# A minibinder on an actinomycete helix-turn-helix protein

The surface this binder covers is rich in arginine and glutamine, and runs from the target's N-terminal tail across several helices and their connecting loops. The target is a helix-turn-helix protein from Actinomycetes, and the binder is a 94-residue miniprotein. All structures and binding effects here are model predictions, and experiments might show something different.

Target sequence: MPRRAGQISPTTLRAAMSRRGVSADDIAAHLDISPNTVHSWLDGTRAPSAPLLVGLARALGLRPADLTLVSEDEERLHDLRLHAGLLQQEACEAAGLRQPQLSKMERGVSAPREELCNALAAAYGVPPARVLEAWNRTRNDRRRQSGAKFV

Starting binder: MSPQYRRAARVLRRLPTPAARRYFFYIIGYDLQQDGYTKEEIVDVLYDIVDDDPDLLDLVDDYPNAPDFPDPEAYFTDAELAAIDAEFEAVYAQ

In silico complex, binder last:
């Protein structure tokens, strides 16, 4: 079963909390959210939103990728945005895109042209080559899923 | 309304057709689902976007009965998708 984008490792989260001596209540107060939301991350039933992922990682002295366990050579286009802490509409505003354009690219339906790669790269703070490589992985995932339906 | 959805709310209100507005909700819901939001959380976001506008509440009320979202485009004809693309181009052009 495909892994849910933005899912974080509950084991890593618990370990980071233990190292810093912080509770779920401490994190909830710091991020201004319900403790039940933090518990949902700890039991693996929910993923943090992109801004909360970045806030959580910062609070724990980690990068978002340390919590998602998605390395640079595994990032899909969606992962780049999540690791930058942006909701889809925020990325669209920052990169000057229409939301259907980014949605189609993140679903592997449309390839980003060079100017779109450059705009996303600037918005995410990464080189344009990483955007294209991430999109290629996104497209490969879509092709694999479509192929599996016909075999 | 939460500031991160202010632009989405403006776009939604400027889309002329019900099909384009439904498509917009489908792509928002799909993205949030991929980000790990529950259906309840998605519906809460959609209610925030419509901000009790009585002309738009039907979009949210219909969301729980919407088809599965593996691919939002699958629920529209090619003609509808072309019209939807044109509407979005016009709205973002101002």
């Amino acid at each position: 079963m495909p892994r849910r984008a933005g899912q974080i490792s509950p084991t890593t989260l618990r370990a980071a909390m233990s190292r810093r001596g912080v509770s779920a209540d401490d994190i909830a107060a710091h991020l201004d959210i319900s403790p039940n939301t933090v518990h949902s991350w700890l039991d693996g039933t929910r993923a943090p939103s992109a801004p909360l992922l970045v806030g959580l990682a910062r609070a724990l002295g980690l990068r978002p990728a340390d919590l998602t366990l998605v390395s640079e050579d595994e990032e899909r286009l969606h992962d780049l945005r999540l690791h930058a802490g942006l909701l889809q509409q925020e990325a669209c505003e920052a990169a000057g895109l229409r939301q259907p354009q980014l949605s189609k690219m993140e679903r592997g339906v449309s390839a980003p042209r060079e100017e779109l790669c450059n705009a996303l790269a600037a918005a995410y703070g990464v080189p344009p080559a990483r955007v294209l490589e991430a999109w290629n992985r996104t497209r490969n995932d879509r092709r694999r899923q479509s192929g599996a339906k016909f075999v | 309304m939460s500031p991160q959805y202010r632009r989405a709310a403006r776009v939604l209100r400027r889309l002329p057709t019900p099909a384009a507005r439904r498509y917009f909700f489908y792509i928002i819901g799909y993205d949030l689902q991929q980000d790990g939001y529950t259906k309840e959380e998605i519906v809460d976001v959609l209610y925030d976007i419509v901000d009790d506008d009585p002309d738009l509440l039907d979009l949210v009320d219909d969301y729980p009965n919407a088809p599965d979202f593996p691919d939002p485009e699958a629920y529209f004809t090619d003609a509808e998708l072309a019209a939807i693309d044109a509407e979005f181009e016009a709205v973002y052009a101002q």

Each step edits the current lead, the best design so far, and is judged against it.

## The target's tail, loops and P100 patch

Step 1 makes Q33D in binder helix 2, where the glutamine only grazes target R4. The variant is predicted to perform far worse than the current lead. It has no reliable bound pose, and the faint original contact does not explain so large a loss.

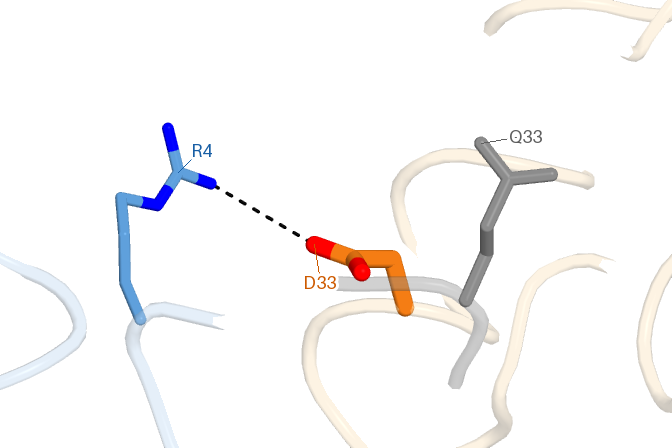
Binder edit Q33D beside target R4, with the old side chain in gray, the new one in orange and the target in blue. These views use one predicted model apiece and draw its polar contacts as dashes; the text goes by what most predictions agree on, which may be fewer bonds.

Step 2 makes Y92L in helix 5. The tyrosine lies against target R98 and hydrogen-bonds to the backbone of target Q99. The model suggests that affinity falls sharply, and it cannot place the binder with confidence. Leucine probably cannot replace a flat ring against arginine.

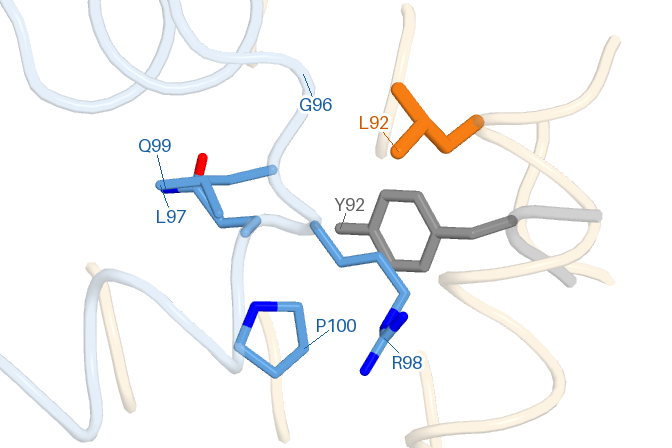
Y92L beside the target stretch from G96 to P100.

Step 3, E41L in helix 3, replaces a glutamate that rests on target R46 and forms a salt bridge with it. The binder is expected to hold on more loosely than the current lead. Leucine still touches R46, so the missing charge pairing is the likely cost.

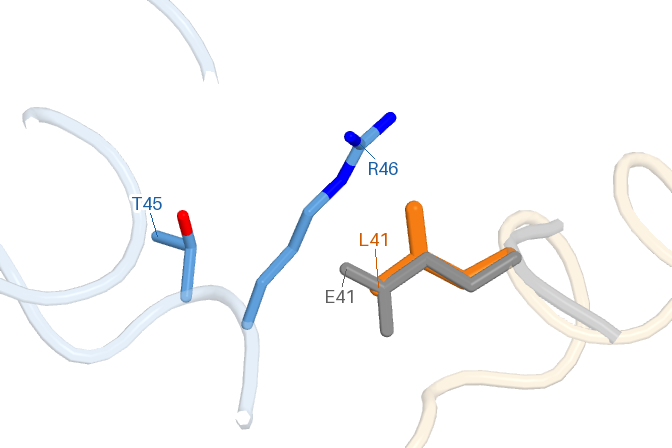
E41L near target T45 and R46, with the old binder laid onto the new pose.

Step 4, E73I, changes a binder loop glutamate that pairs with target R107. Predicted binding is much weaker. No dependable pose emerges, but the result suggests that this basic patch needs an acidic partner.

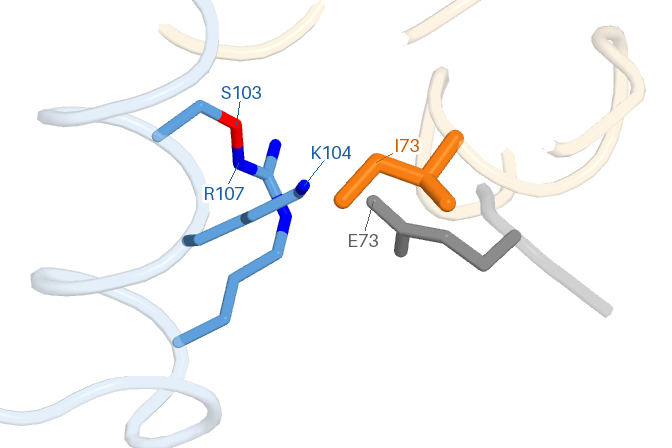
E73I with target S103, K104 and R107.

Step 5 tries Y92Q at the tyrosine that meets target R98 and Q99. In the model, the binder appears to bind far less tightly, and its placement is uncertain. Glutamine can donate hydrogen bonds, yet polarity seems no better a substitute for the ring than leucine's bulk.

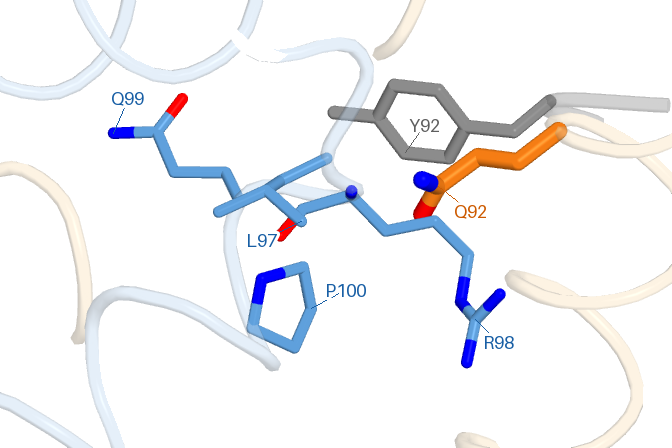
Y92Q beside target L97 to P100, with the variant laid onto the earlier design's pose.

## Along binder helix 2

Step 6 makes D31T, where the aspartate sits against target Q88. The variant is predicted to perform on par with the current lead and is not kept. Threonine retains the contact and adds a hydrogen bond to Q88, while binder Q4 loses its backbone hydrogen bond to target Q89. Gain and loss may cancel.

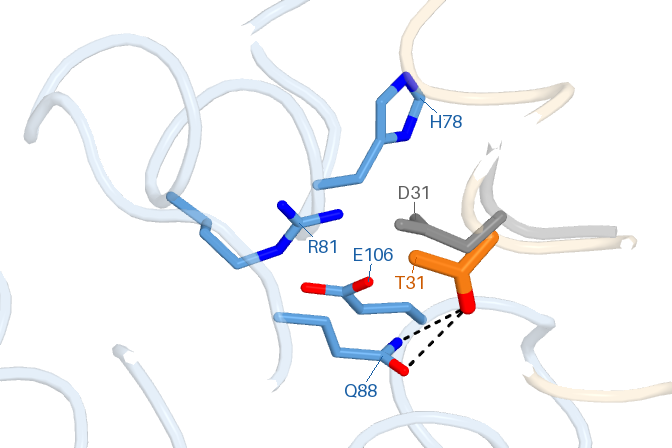
D31T among target H78, R81, Q88 and E106.

Step 7, Q33H, replaces the glutamine that brushes target R4. The model suggests higher affinity than before, and Q33H is carried forward. The contacts do not explain why: histidine finds no steady partner, binder D35 loses its salt bridge to target R81, and binder Y37 leaves target S49.

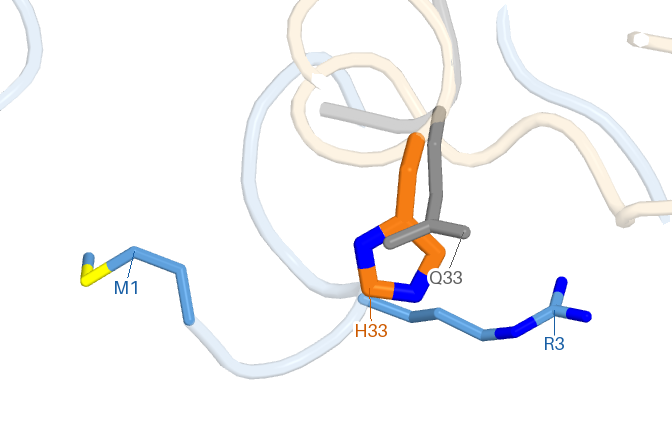
Q33H near target M1 and R3.

Step 8 combines I28Q in helix 2 with F88L in helix 5. The isoleucine scarcely reaches target Q99, and the phenylalanine rests on target P100. Computed binding is stronger, and both edits join the current lead.

Binder Q28 now hydrogen-bonds to Q99, a plausible match of amide to amide, while L88 keeps a nonpolar contact with P100. The pose also shifts. Binder Y23 gains a hydrogen bond to target R107, and binder Q4 and R7 settle against target Q89. Meanwhile binder Y5 leaves Q89, and Q4 gives up its backbone bond there and its contact with target L87. Neither edit can be credited alone.

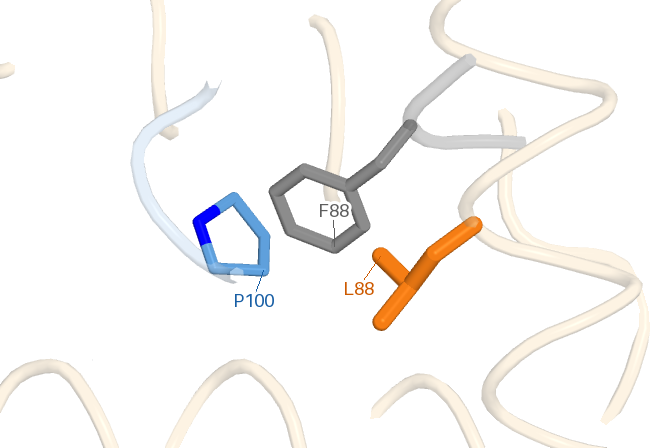
F88L against target P100.

## The target's face from R98 to R107

Step 9 makes Y92F. In the current lead, the tyrosine lies against target R98 and P100 without its earlier hydrogen bond. The modelled binder appears to bind about as tightly, and the edit is not kept. Phenylalanine preserves the packing. Taken with the leucine and glutamine variants, this suggests that the ring matters more than the hydroxyl, at least in this pose.

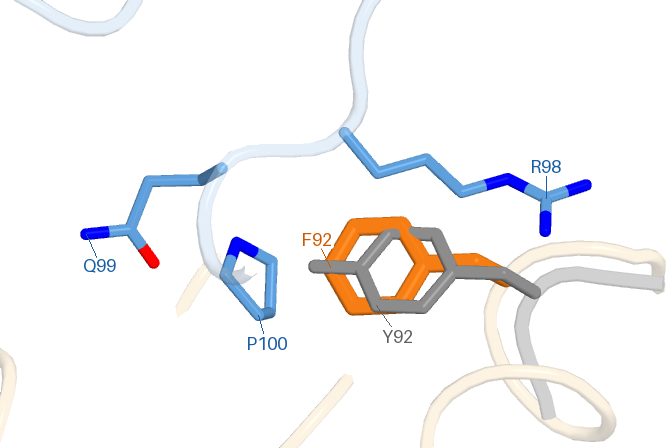
Y92F with target R98, Q99 and P100.

Step 10 pairs D31E with the loop edit P72V. Binder D31 now nestles against target Q88 and S103, hydrogen-bonds to them and forms a salt bridge with target R107, on which binder P72 also rests. The variant is predicted to perform far worse.

Glutamate keeps the hydrogen bonds but loses the salt bridge, and its longer reach brings it near the like charge of target E106. Valine hardly meets R107. Binder I27 also leaves target P100, and binder H33 loses a backbone hydrogen bond it has acquired with target R4. Repulsion and lost packing may both contribute.

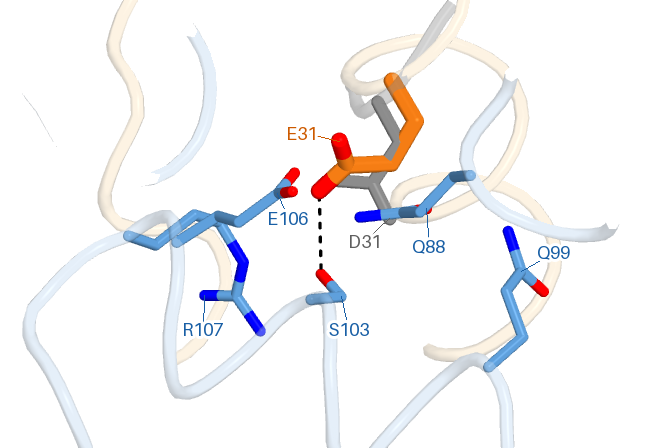
D31E among target Q88, Q99, S103, E106 and R107.

Step 11 makes Y23F and D35N, both in helix 2. The tyrosine hydrogen-bonds to target R107. The aspartate pairs with target R81 and lies against target A50, bonded backbone to backbone. The model suggests much lower affinity than before.

The pose shifts, placing binder F23 on target P100 and binder N35 on target A5 and P48, with a backbone bond to target A47. Binder D31 loses its hydrogen bonds to target Q88 and S103, and binder Q4 leaves target Q89. Each edit removes an arginine's partner, so either could be responsible.

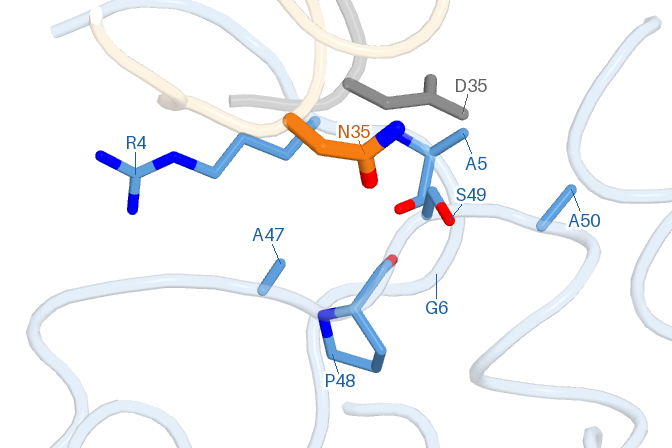
D35N near target R4 to G6 and A47 to A50, with the old binder laid onto the new pose.

## The binder's acidic loop and the end of helix 2

Step 12, E73P, replaces the glutamate that pairs with target R107 and now also touches target V109. The binder is expected to hold on far more loosely. Proline only skims R107, binder F24 and I27 lift off target P100, and binder Q4 leaves target Q89. As with isoleucine, lost charge is a likely cause, and proline may also distort the loop.

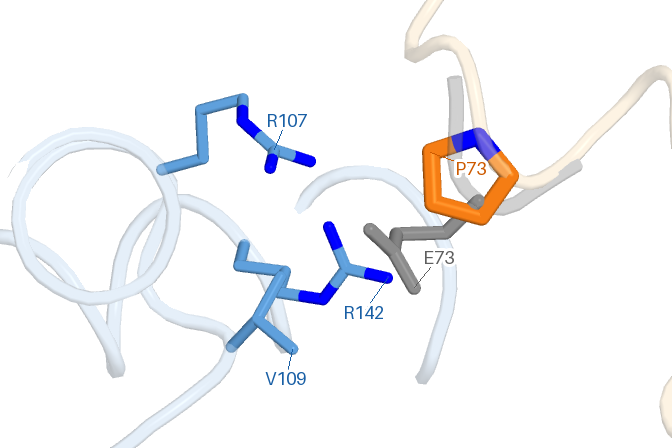
E73P with target R107, V109 and R142.

Step 13 makes D71A in the same loop, where the aspartate forms a salt bridge with target R142. Predicted binding is much weaker. Alanine makes only glancing contact with target R107, which points to the missing salt bridge as the cause.

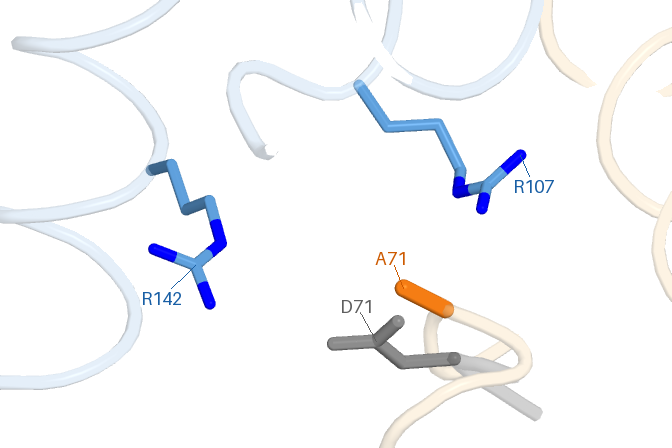
D71A near target R107 and R142.

Step 14, H33Q, restores the starting residue. The histidine at this stage rests on target R4 and makes a backbone hydrogen bond to it. In the model, the binder appears to bind about as tightly, so H33 stays. Glutamine merely brushes R4, suggesting that histidine's contacts add little here and that its earlier benefit depends on context.

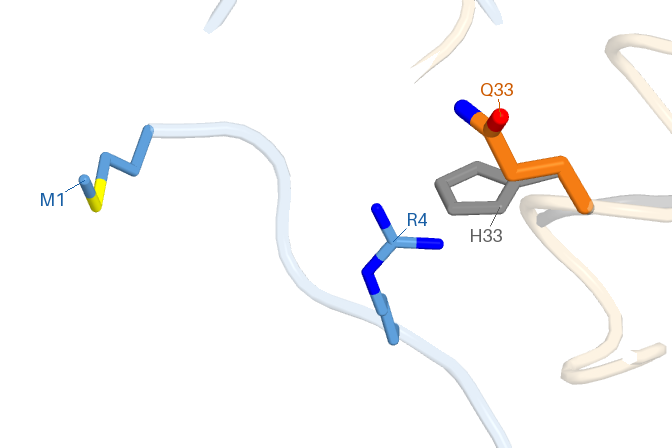
H33Q beside target M1 and R4.

Step 15 combines D35I and D71F. Binder D35 engages target A50 and R81, while binder D71 pairs with target R142. The variant is predicted to perform worse than the current lead.

Isoleucine lies on target H78, and phenylalanine spreads across target R107, V109 and R142. Binder Q34 gains contact with H78 and a hydrogen bond to the backbone of target E106. Binder Q4 moves from target Q89 to L87, and binder H33 lets go of target R4. The new packing may partly offset the lost salt bridges, though the edits' effects cannot be separated.

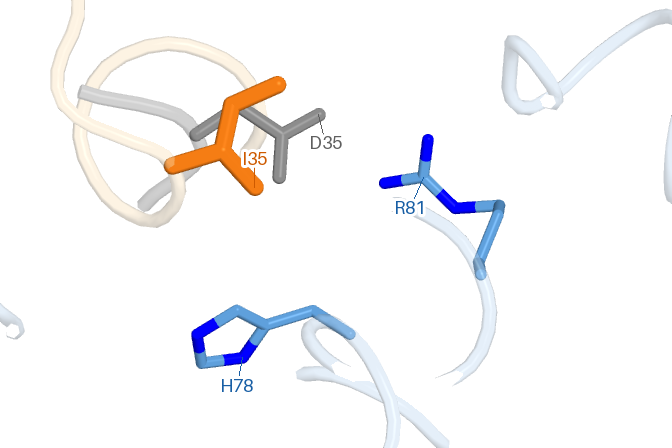
D35I with target H78 and R81, with the old binder laid onto the new pose.

## The whole interface

The best design overall comes from step 8 and carries I28Q, Q33H and F88L. It is predicted to bind far better than the starting binder, with a confidently modelled interface.

Final binder: MSPQYRRAARVLRRLPTPAARRYFFYIQGYDLHQDGYTKEEIVDVLYDIVDDDPDLLDLVDDYPNAPDFPDPEAYFTDAELAAIDAELEAVYAQ

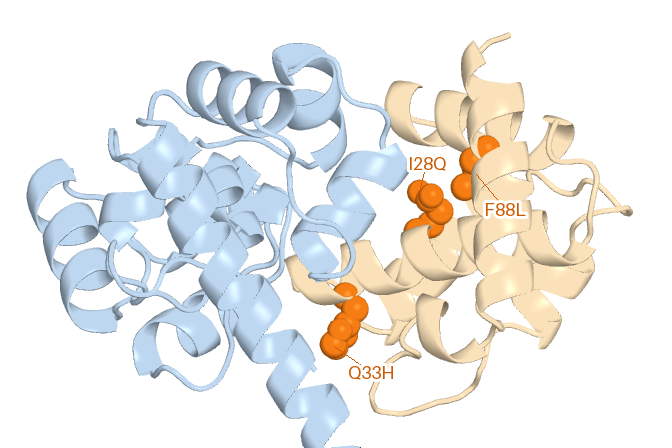
The final complex, with the target in pale blue, the binder in pale orange and the side chains that differ from the start as orange spheres.

The predictions favor a binder that meets this target's arginines with acids. The clearest cases are binder D71 and E73, facing target R142 and R107. Binder E41 helps in the starting pose, while the evidence for D35 comes only from paired edits. At binder position 31, a short polar side chain appears suitable, whereas glutamate risks repulsion from target E106.

Around target R98 and P100, the predictions favor an aromatic ring at binder position 92, either tyrosine or phenylalanine. They also favor binder Q28 and L88 as a pair, offering a hydrogen bond to target Q99 and nonpolar contact with P100. Binder position 33 accepts histidine or glutamine in the final setting. The changes they disfavor most clearly are aspartate at 33, loss of the ring at 92 and neutral replacements for the loop acids at 71 and 73.